A tyrosine just beyond a helix rich in alanine and valine was the landmark of this site on Replication factor A protein 3 from Pezizomycotina. The binder was a nanobody. All structures and binding effects described here were computed, and none was measured.

Target sequence: MADQTPRINAPLLEQFTHQTVRILGKVTQLRGEQATIDASGNINLHLNRDSHLTLNNAVEVIGKVNQDLSVRVLSSTDFGSNIDFTAADAVVDVTHRYKEIFYGED

Starting nanobody: QVQLVESGGGSVQAGGSLRLSCAASGQTENIVVFGWFRQAPGKEREGVAALTGLFLETYYADSVKGRFTVSLDNAKNTVYLQMNSLKPEDTALYYCAAWRYSLDGGGKLIVNEYWGQGTQVTVSA

The two are predicted to dock like this:
């Protein structure tokens, strides 16, 4: 289980400042090198030159949470337009209840 | 609402293999996580392996990584734990768990957990 990047959503951002996280969200704004995703709340993204987001699609980002709760994107994966975000929130909830199995904490 | 029935436990010598099964029945829609846990006498229950349905991700405790494999047969709503290279310290009661989501009347996310009765695995030196 070592080196599993924690999966979070917007309500968890404050607990993960300065950490690398995994977030699935719906792309709601794209403006140059910045984007907004909705993952049970709005998250501002700072994109890199390899980021390819599609408005209204689900995207999974791996990125570092800044002090202002924006996320600097390291990589992104397009998950398309048919994603059950309620199921995604449920996975986040379960995985943070059982951190020892999912994230290697004893 | 969800019933989990484990099978496949038993006694083997060290180095042997066992395959556990966990069949889910009842309201199995919206199950988003399956997990395997174990509890040895005098120890706390610990997570062994887990699988997420939506992300198709598998997770393993460090003590079993490389030896155990979790998998899901979605058509049968059955999760498996293949246990290879078994050691005496793997001796425990193994539990299957599942997490199912639903929404309440106000649209609020509810996640319920369900547990099986457990199946005994005994590994002799």
């Amino acid at each position: 289980m070592a080196d599993q990047t924690p999966r979070i959503n917007a309500p968890l951002l404050e607990q993960f400042t300065h950490q690398t996280v995994r977030i699935l969200g719906k792309v709601t704004q794209l403006r140059g090198e910045q984007a907004t995703i909705d993952a049970s709340g709005n998250i501002n993204l700072h994109l890199n030159r390899d980021s390819h987001l599609t408005l209204n699609n689900a995207v999974e980002v791996i990125g570092k949470v800044n002090q202002d709760l924006s996320v600097r994107v390291l990589s992104s994966t397009d998950f398309g337009s048919n994603i059950d975000f309620t199921a995604a929130d449920a996975v986040v909830d379960v995985t943070h209840r059982y951190k020892e199995i999912f994230y290697g904490e004893d | 609402q969800v019933q989990l029935v484990e099978s496949g436990g038993g006694s083997v010598q060290a180095g042997g293999s066992l395959r556990l099964s966990c069949a889910a029945s009842g309201q199995t829609e919206n199950i988003v996580v399956f997990g395997w846990f174990r509890q040895a006498p005098g120890k706390e229950r610990e997570g062994v392996a887990a699988l997420t349905g939506l992300f198709l991700e598998t997770y393993y405790a460090d003590s079993v990584k490389g030896r155990f494999t979790v998998s899901l047969d979605n058509a049968k709503n059955t999760v498996y734990l293949q246990m290879n290279s078994l050691k005496p310290e793997d001796t425990a009661l193994y539990y299957c768990a599942a997490w199912r989501y639903s929404l309440d009347g106000g649209g609020k996310l509810i996640v319920n957990e369900y547990w099986g009765q457990g199946t005994q695995v005994t590994v002799s030196a």

Numbering ran sequentially along each chain, not by an antibody scheme, making that tyrosine target Y98. Each mutant was made from the parent sequence, the best binder up to that point.

## Mutant 1: CDR2 and CDR3

For L54Y/W99T/Y101R/L109F, predicted binding to the target was far lower. Binder T99 no longer reached target Y98, and binder R101 lacked the tyrosine's hydrogen bond to target D84. Binder residue 109 moved from target D89 and A90 to D93, V94 and R97. The whole pose shifted, and no single change could be blamed.

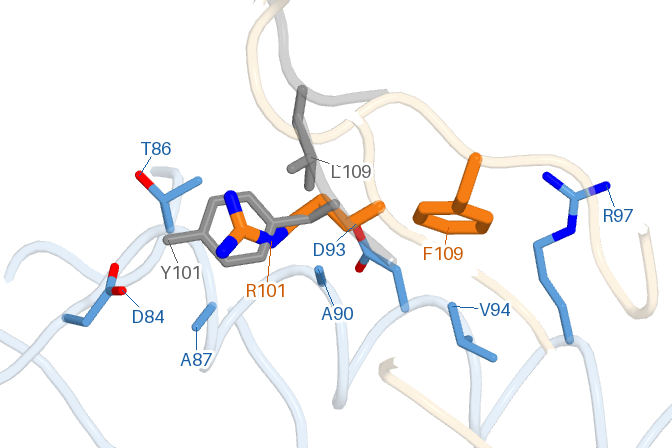
Y101R and L109F near target D84, A90 and R97, with old side chains gray, new ones orange and target residues blue. Only one of the repeated predictions is pictured each time, with dashes for its possible hydrogen bonds; some don't hold up in repeat predictions, and the text doesn't count them.

## Mutant 2: Position 33

With V33I applied, binding was presumably maintained, and the parent sequence stayed. This CDR1 valine had touched only target V94. The longer isoleucine also reached V91 and F102, without evident benefit.

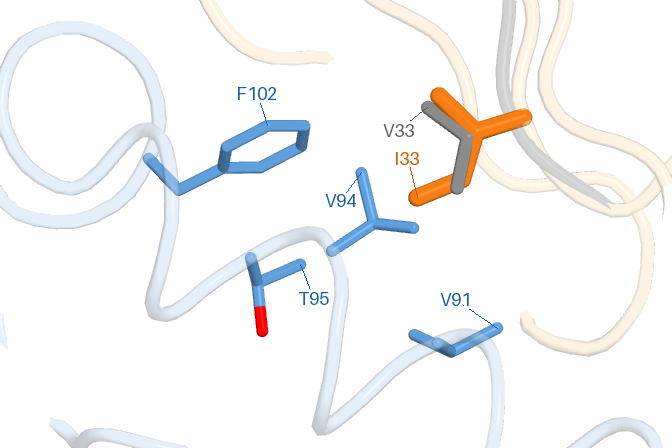
V33I beside target V91, V94 and F102.

## Mutant 3: Two tyrosines

Versus the parent sequence, Y59L/Y101I was predicted to bind far worse. Binder L59 kept target Q4 and F102 and added T95 and Y103. Binder I101 retained only target A87, losing T86, A90 and the hydrogen bond to D84, which an aliphatic side chain cannot make.

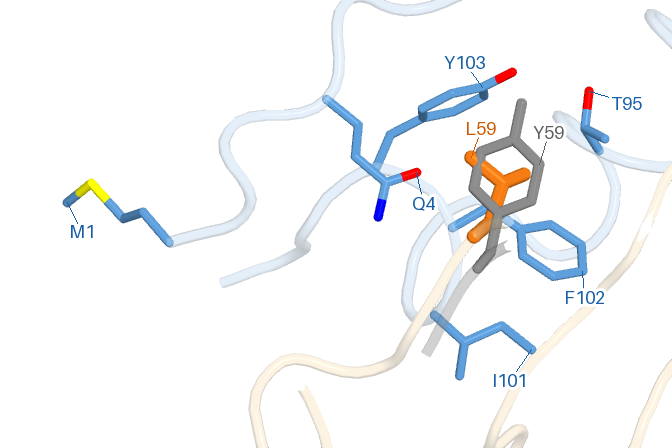
Y59L among target Q4, T95, F102 and Y103.

## Mutant 4: Position 52

Per the model, T52N probably left recognition of the target intact, and it was not kept. Both side chains lay against target V91, while nearby contacts were reshuffled.

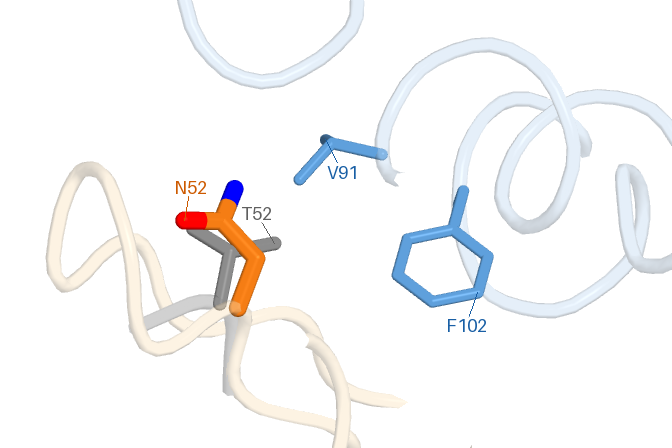
T52N near target V91 and F102.

## Mutant 5: A CDR2 pair

For L54I/Y59D, computed binding was lower. Binder I54 met target A87 and A88 as leucine had. Binder D59 hydrogen-bonded to target Q4 but left F102, so losing aromatic cover over that hydrophobic ring was a plausible cost.

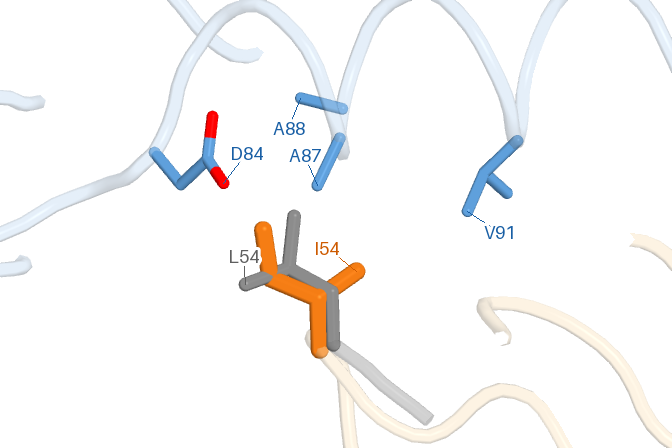
L54I beside target A87 and A88.

## Mutant 6: All three loops

With V32H/L54F/L103I/E113F applied, predicted binding was greatly reduced. Binder F54 added target L24 and D84, and binder I103 settled against target T86. However, binder H32 lost target A90 and V91, and binder F113 gave up the hydrogen bond to target Y98. These losses may have outweighed the new packing.

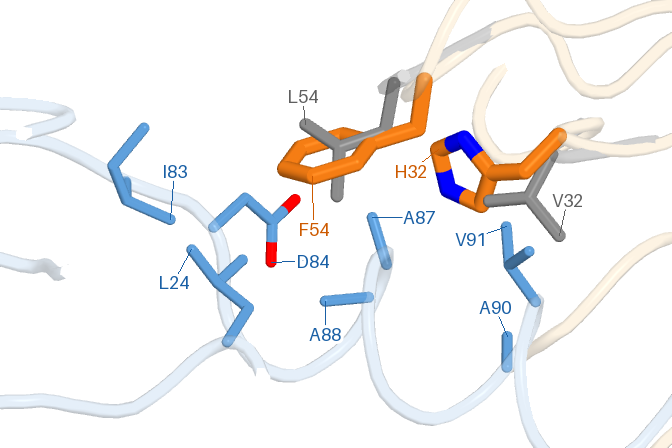
L54F and V32H near target L24, A87, A90 and V91.

## Mutant 7: Position 55

Versus the parent sequence, F55Y was expected to bind better, and it was carried forward. The ring stayed against target R7, L24, F79 and V91, though it left A88, and a hydrogen bond to R7 appeared. Tyrosine seemed to suit a hydrophobic patch with a charged edge. An unfavorable approach between binder E57 and target E60 also disappeared.

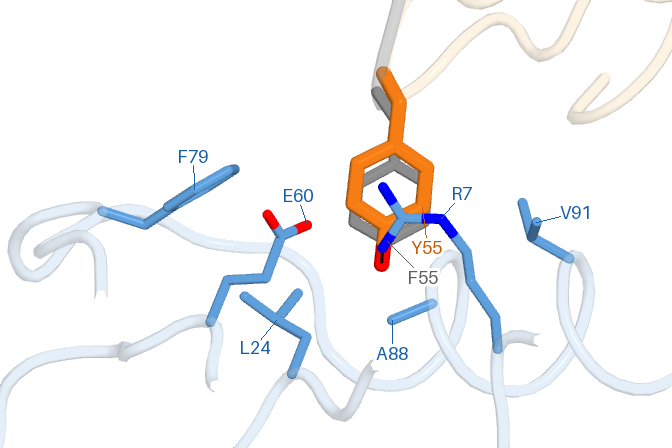
F55Y among target R7, L24, F79 and V91.

## Mutant 8: Positions 54 and 101

Per the model, L54D/Y101I probably impaired recognition severely. In the parent sequence, L54 had touched target A88, and Y101 had hydrogen-bonded to target D84. The mutant could not be placed reliably, so no new contacts were available to explain the result.

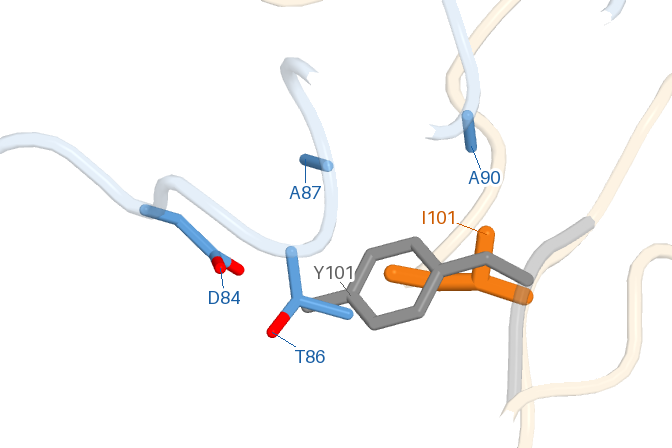
Y101I with target D84, T86, A87 and A90.

## Mutant 9: Across CDR2

For A50V/T52G/Y55R/E57L, modelled binding was far lower. Binder V50 still met target F102, but binder G52 and R55 made no lasting contact. Binder L57 traded salt bridges with target R7 and R22 for packing against V91, T95 and F102. Removing an acid and adding a base probably suited those arginines poorly.

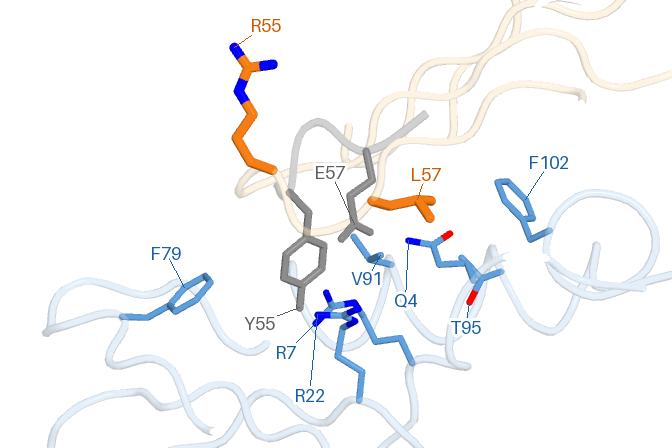
Y55R and E57L near target R7, R22, F79 and V91.

## Mutant 10: Position 54

With L54F applied, binding was presumably maintained, and the parent sequence kept its leucine. The ring extended contact from target A88 to L24, D84 and A87, but the broader footprint brought no clear advantage.

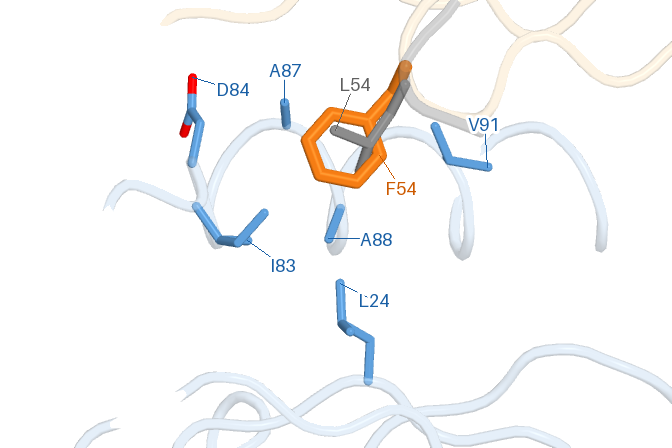
L54F among target L24, D84, A87 and A88.

## Mutant 11: Positions 59 and 109

Versus the parent sequence, Y59L/L109V was predicted to bind far worse. Binder L59 held target F102 but lost Q4 and I101. Binder V109 touched target T86 in place of D89 and A90. Both smaller side chains may have lacked the necessary reach.

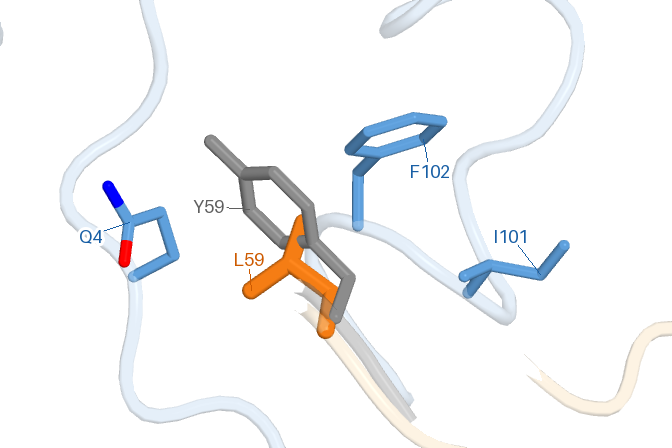
Y59L near target Q4, I101 and F102.

## Mutant 12: Positions 52 and 99

Per the model, T52D/W99F probably enhanced recognition, and both changes entered the parent sequence. Binder D52 had no stable contact, while binder F99 met target V94 and Y98 as tryptophan had. Binder L54, L103 and E113 gained packing against target V91, T86 and Y98, respectively. The loops may have seated more closely, though neither change was tested alone.

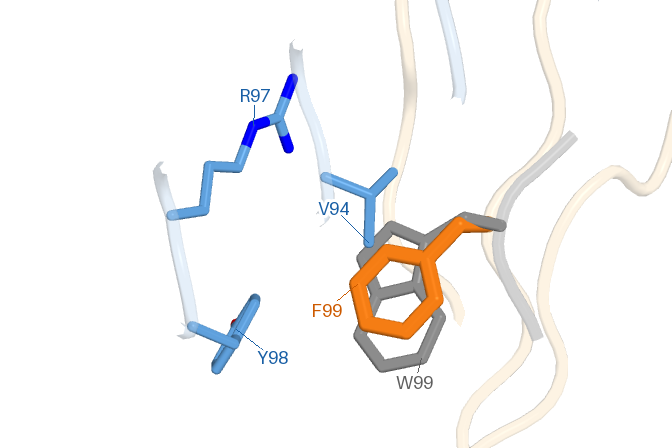
W99F beside target V94, R97 and Y98.

## Mutant 13: A CDR3 pair

For F99M/E113F, predicted binding was lower. Binder M99 kept target V94 but lost Y98. Binder F113 lay against target R97 and Y98 without the glutamate's salt bridge and hydrogen bond, suggesting that packing alone was a poor substitute.

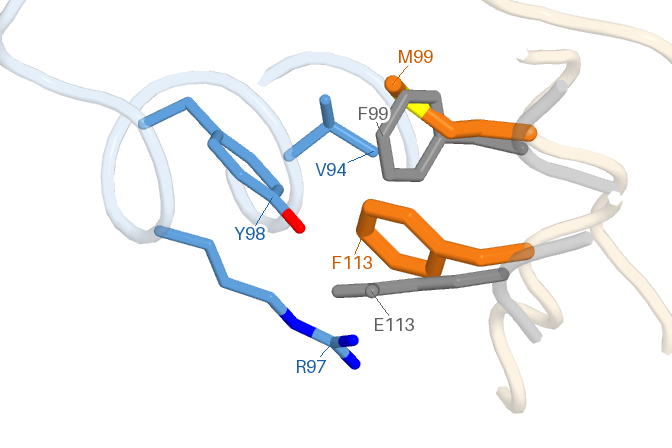
E113F and F99M near target V94, R97 and Y98.

## Mutant 14: Around the binding face

With V33I/L54F/Y59F/G106S applied, binding was presumably enhanced, and all four changes were carried forward. Binder I33 added target F102, and binder F54 gained target L24 and D84 while leaving V91. Binder F59 held target I101 and F102 without a hydroxyl, and binder S106 made no persistent contact. V33I and L54F had each been neutral in earlier backgrounds, so the gain could be credited only to the set.

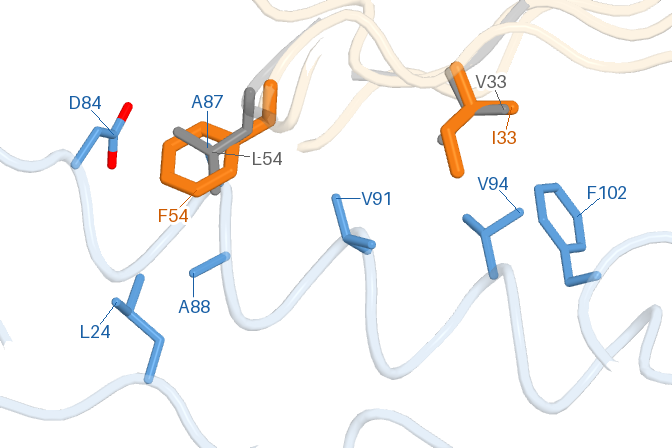
L54F and V33I near target L24, D84, V94 and F102.

## Mutant 15: CDR1 and CDR2

Versus the parent sequence, V32P/A50G/F54H/Y55V was computed to bind far worse. Binder P32 moved from target A90 to V91, and binder G50 only grazed target I101 and F102. Binder H54 lost target L24 and D84, while binder V55 scarcely reached target R7 and F79. Much of the CDR2 packing had gone, a likely cause.

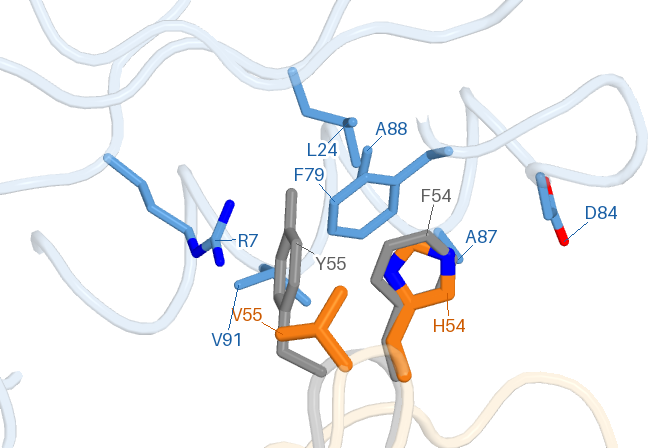
F54H and Y55V near target R7, L24, F79 and D84.

## Mutant 16: Positions 50 and 111

Per the model, A50K/V111L probably impaired recognition greatly. Binder K50 spread from target F102 to Y98 and I101, and binder E113 lost its hydrogen bond to target Y98. Binder L111 met target V94 instead of A90, D93 and R97, forfeiting its backbone hydrogen bond to R97. The larger side chains may have crowded a close fit.

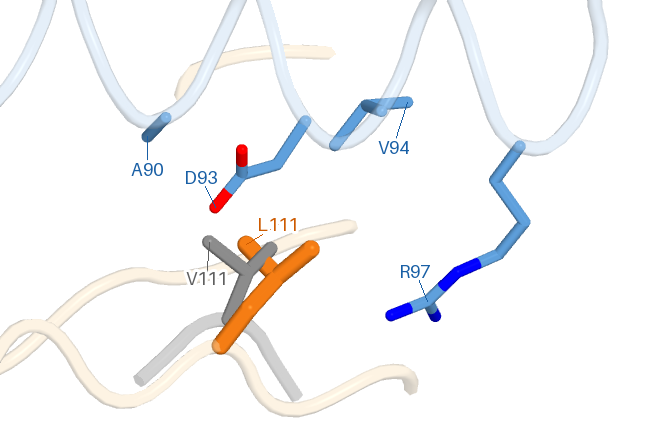
V111L near target A90, D93, V94 and R97.

## The resulting design

Mutant 14 was the best overall and was predicted to bind far better than the starting nanobody. It carried V33I/T52D/L54F/F55Y/Y59F/W99F/G106S.

Final sequence: QVQLVESGGGSVQAGGSLRLSCAASGQTENIVIFGWFRQAPGKEREGVAALDGFYLETFYADSVKGRFTVSLDNAKNTVYLQMNSLKPEDTALYYCAAFRYSLDGSGKLIVNEYWGQGTQVTVSA

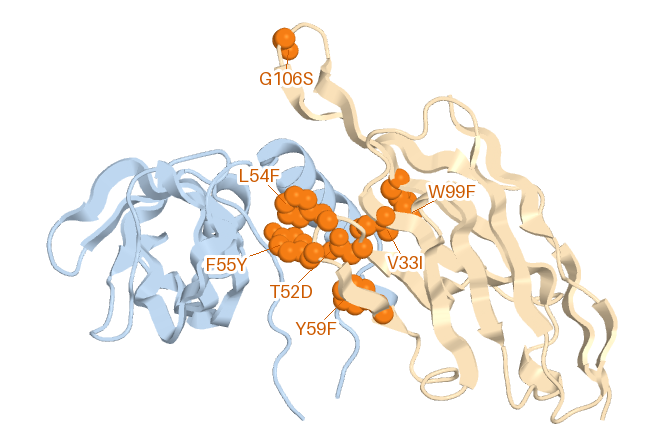
The final complex, with the target pale blue, the binder pale orange and side chains that differ from the start as orange spheres.

The predictions favored aromatic side chains over the target's hydrophobic surface: tyrosine at binder 55 against target R7, L24, F79 and V91, a ring at binder 59 against target I101 and F102, and phenylalanine at binder 99 against target V94 and Y98. Binder 33 accepted valine or isoleucine, and binder 54 leucine or phenylalanine.

Around that core, they favored polar partners: binder E57 for target R7 and R22, binder Y101 for target D84, and binder E113 for target R97 and Y98. Compact binder A50 and V111, along with L109, completed the fit. The changes to avoid, judged from mutants that combined several, were removing the rings at binder 55, 59, 99 or 101, replacing the acids at 57 or 113 with hydrophobic residues, and enlarging 50 or 111.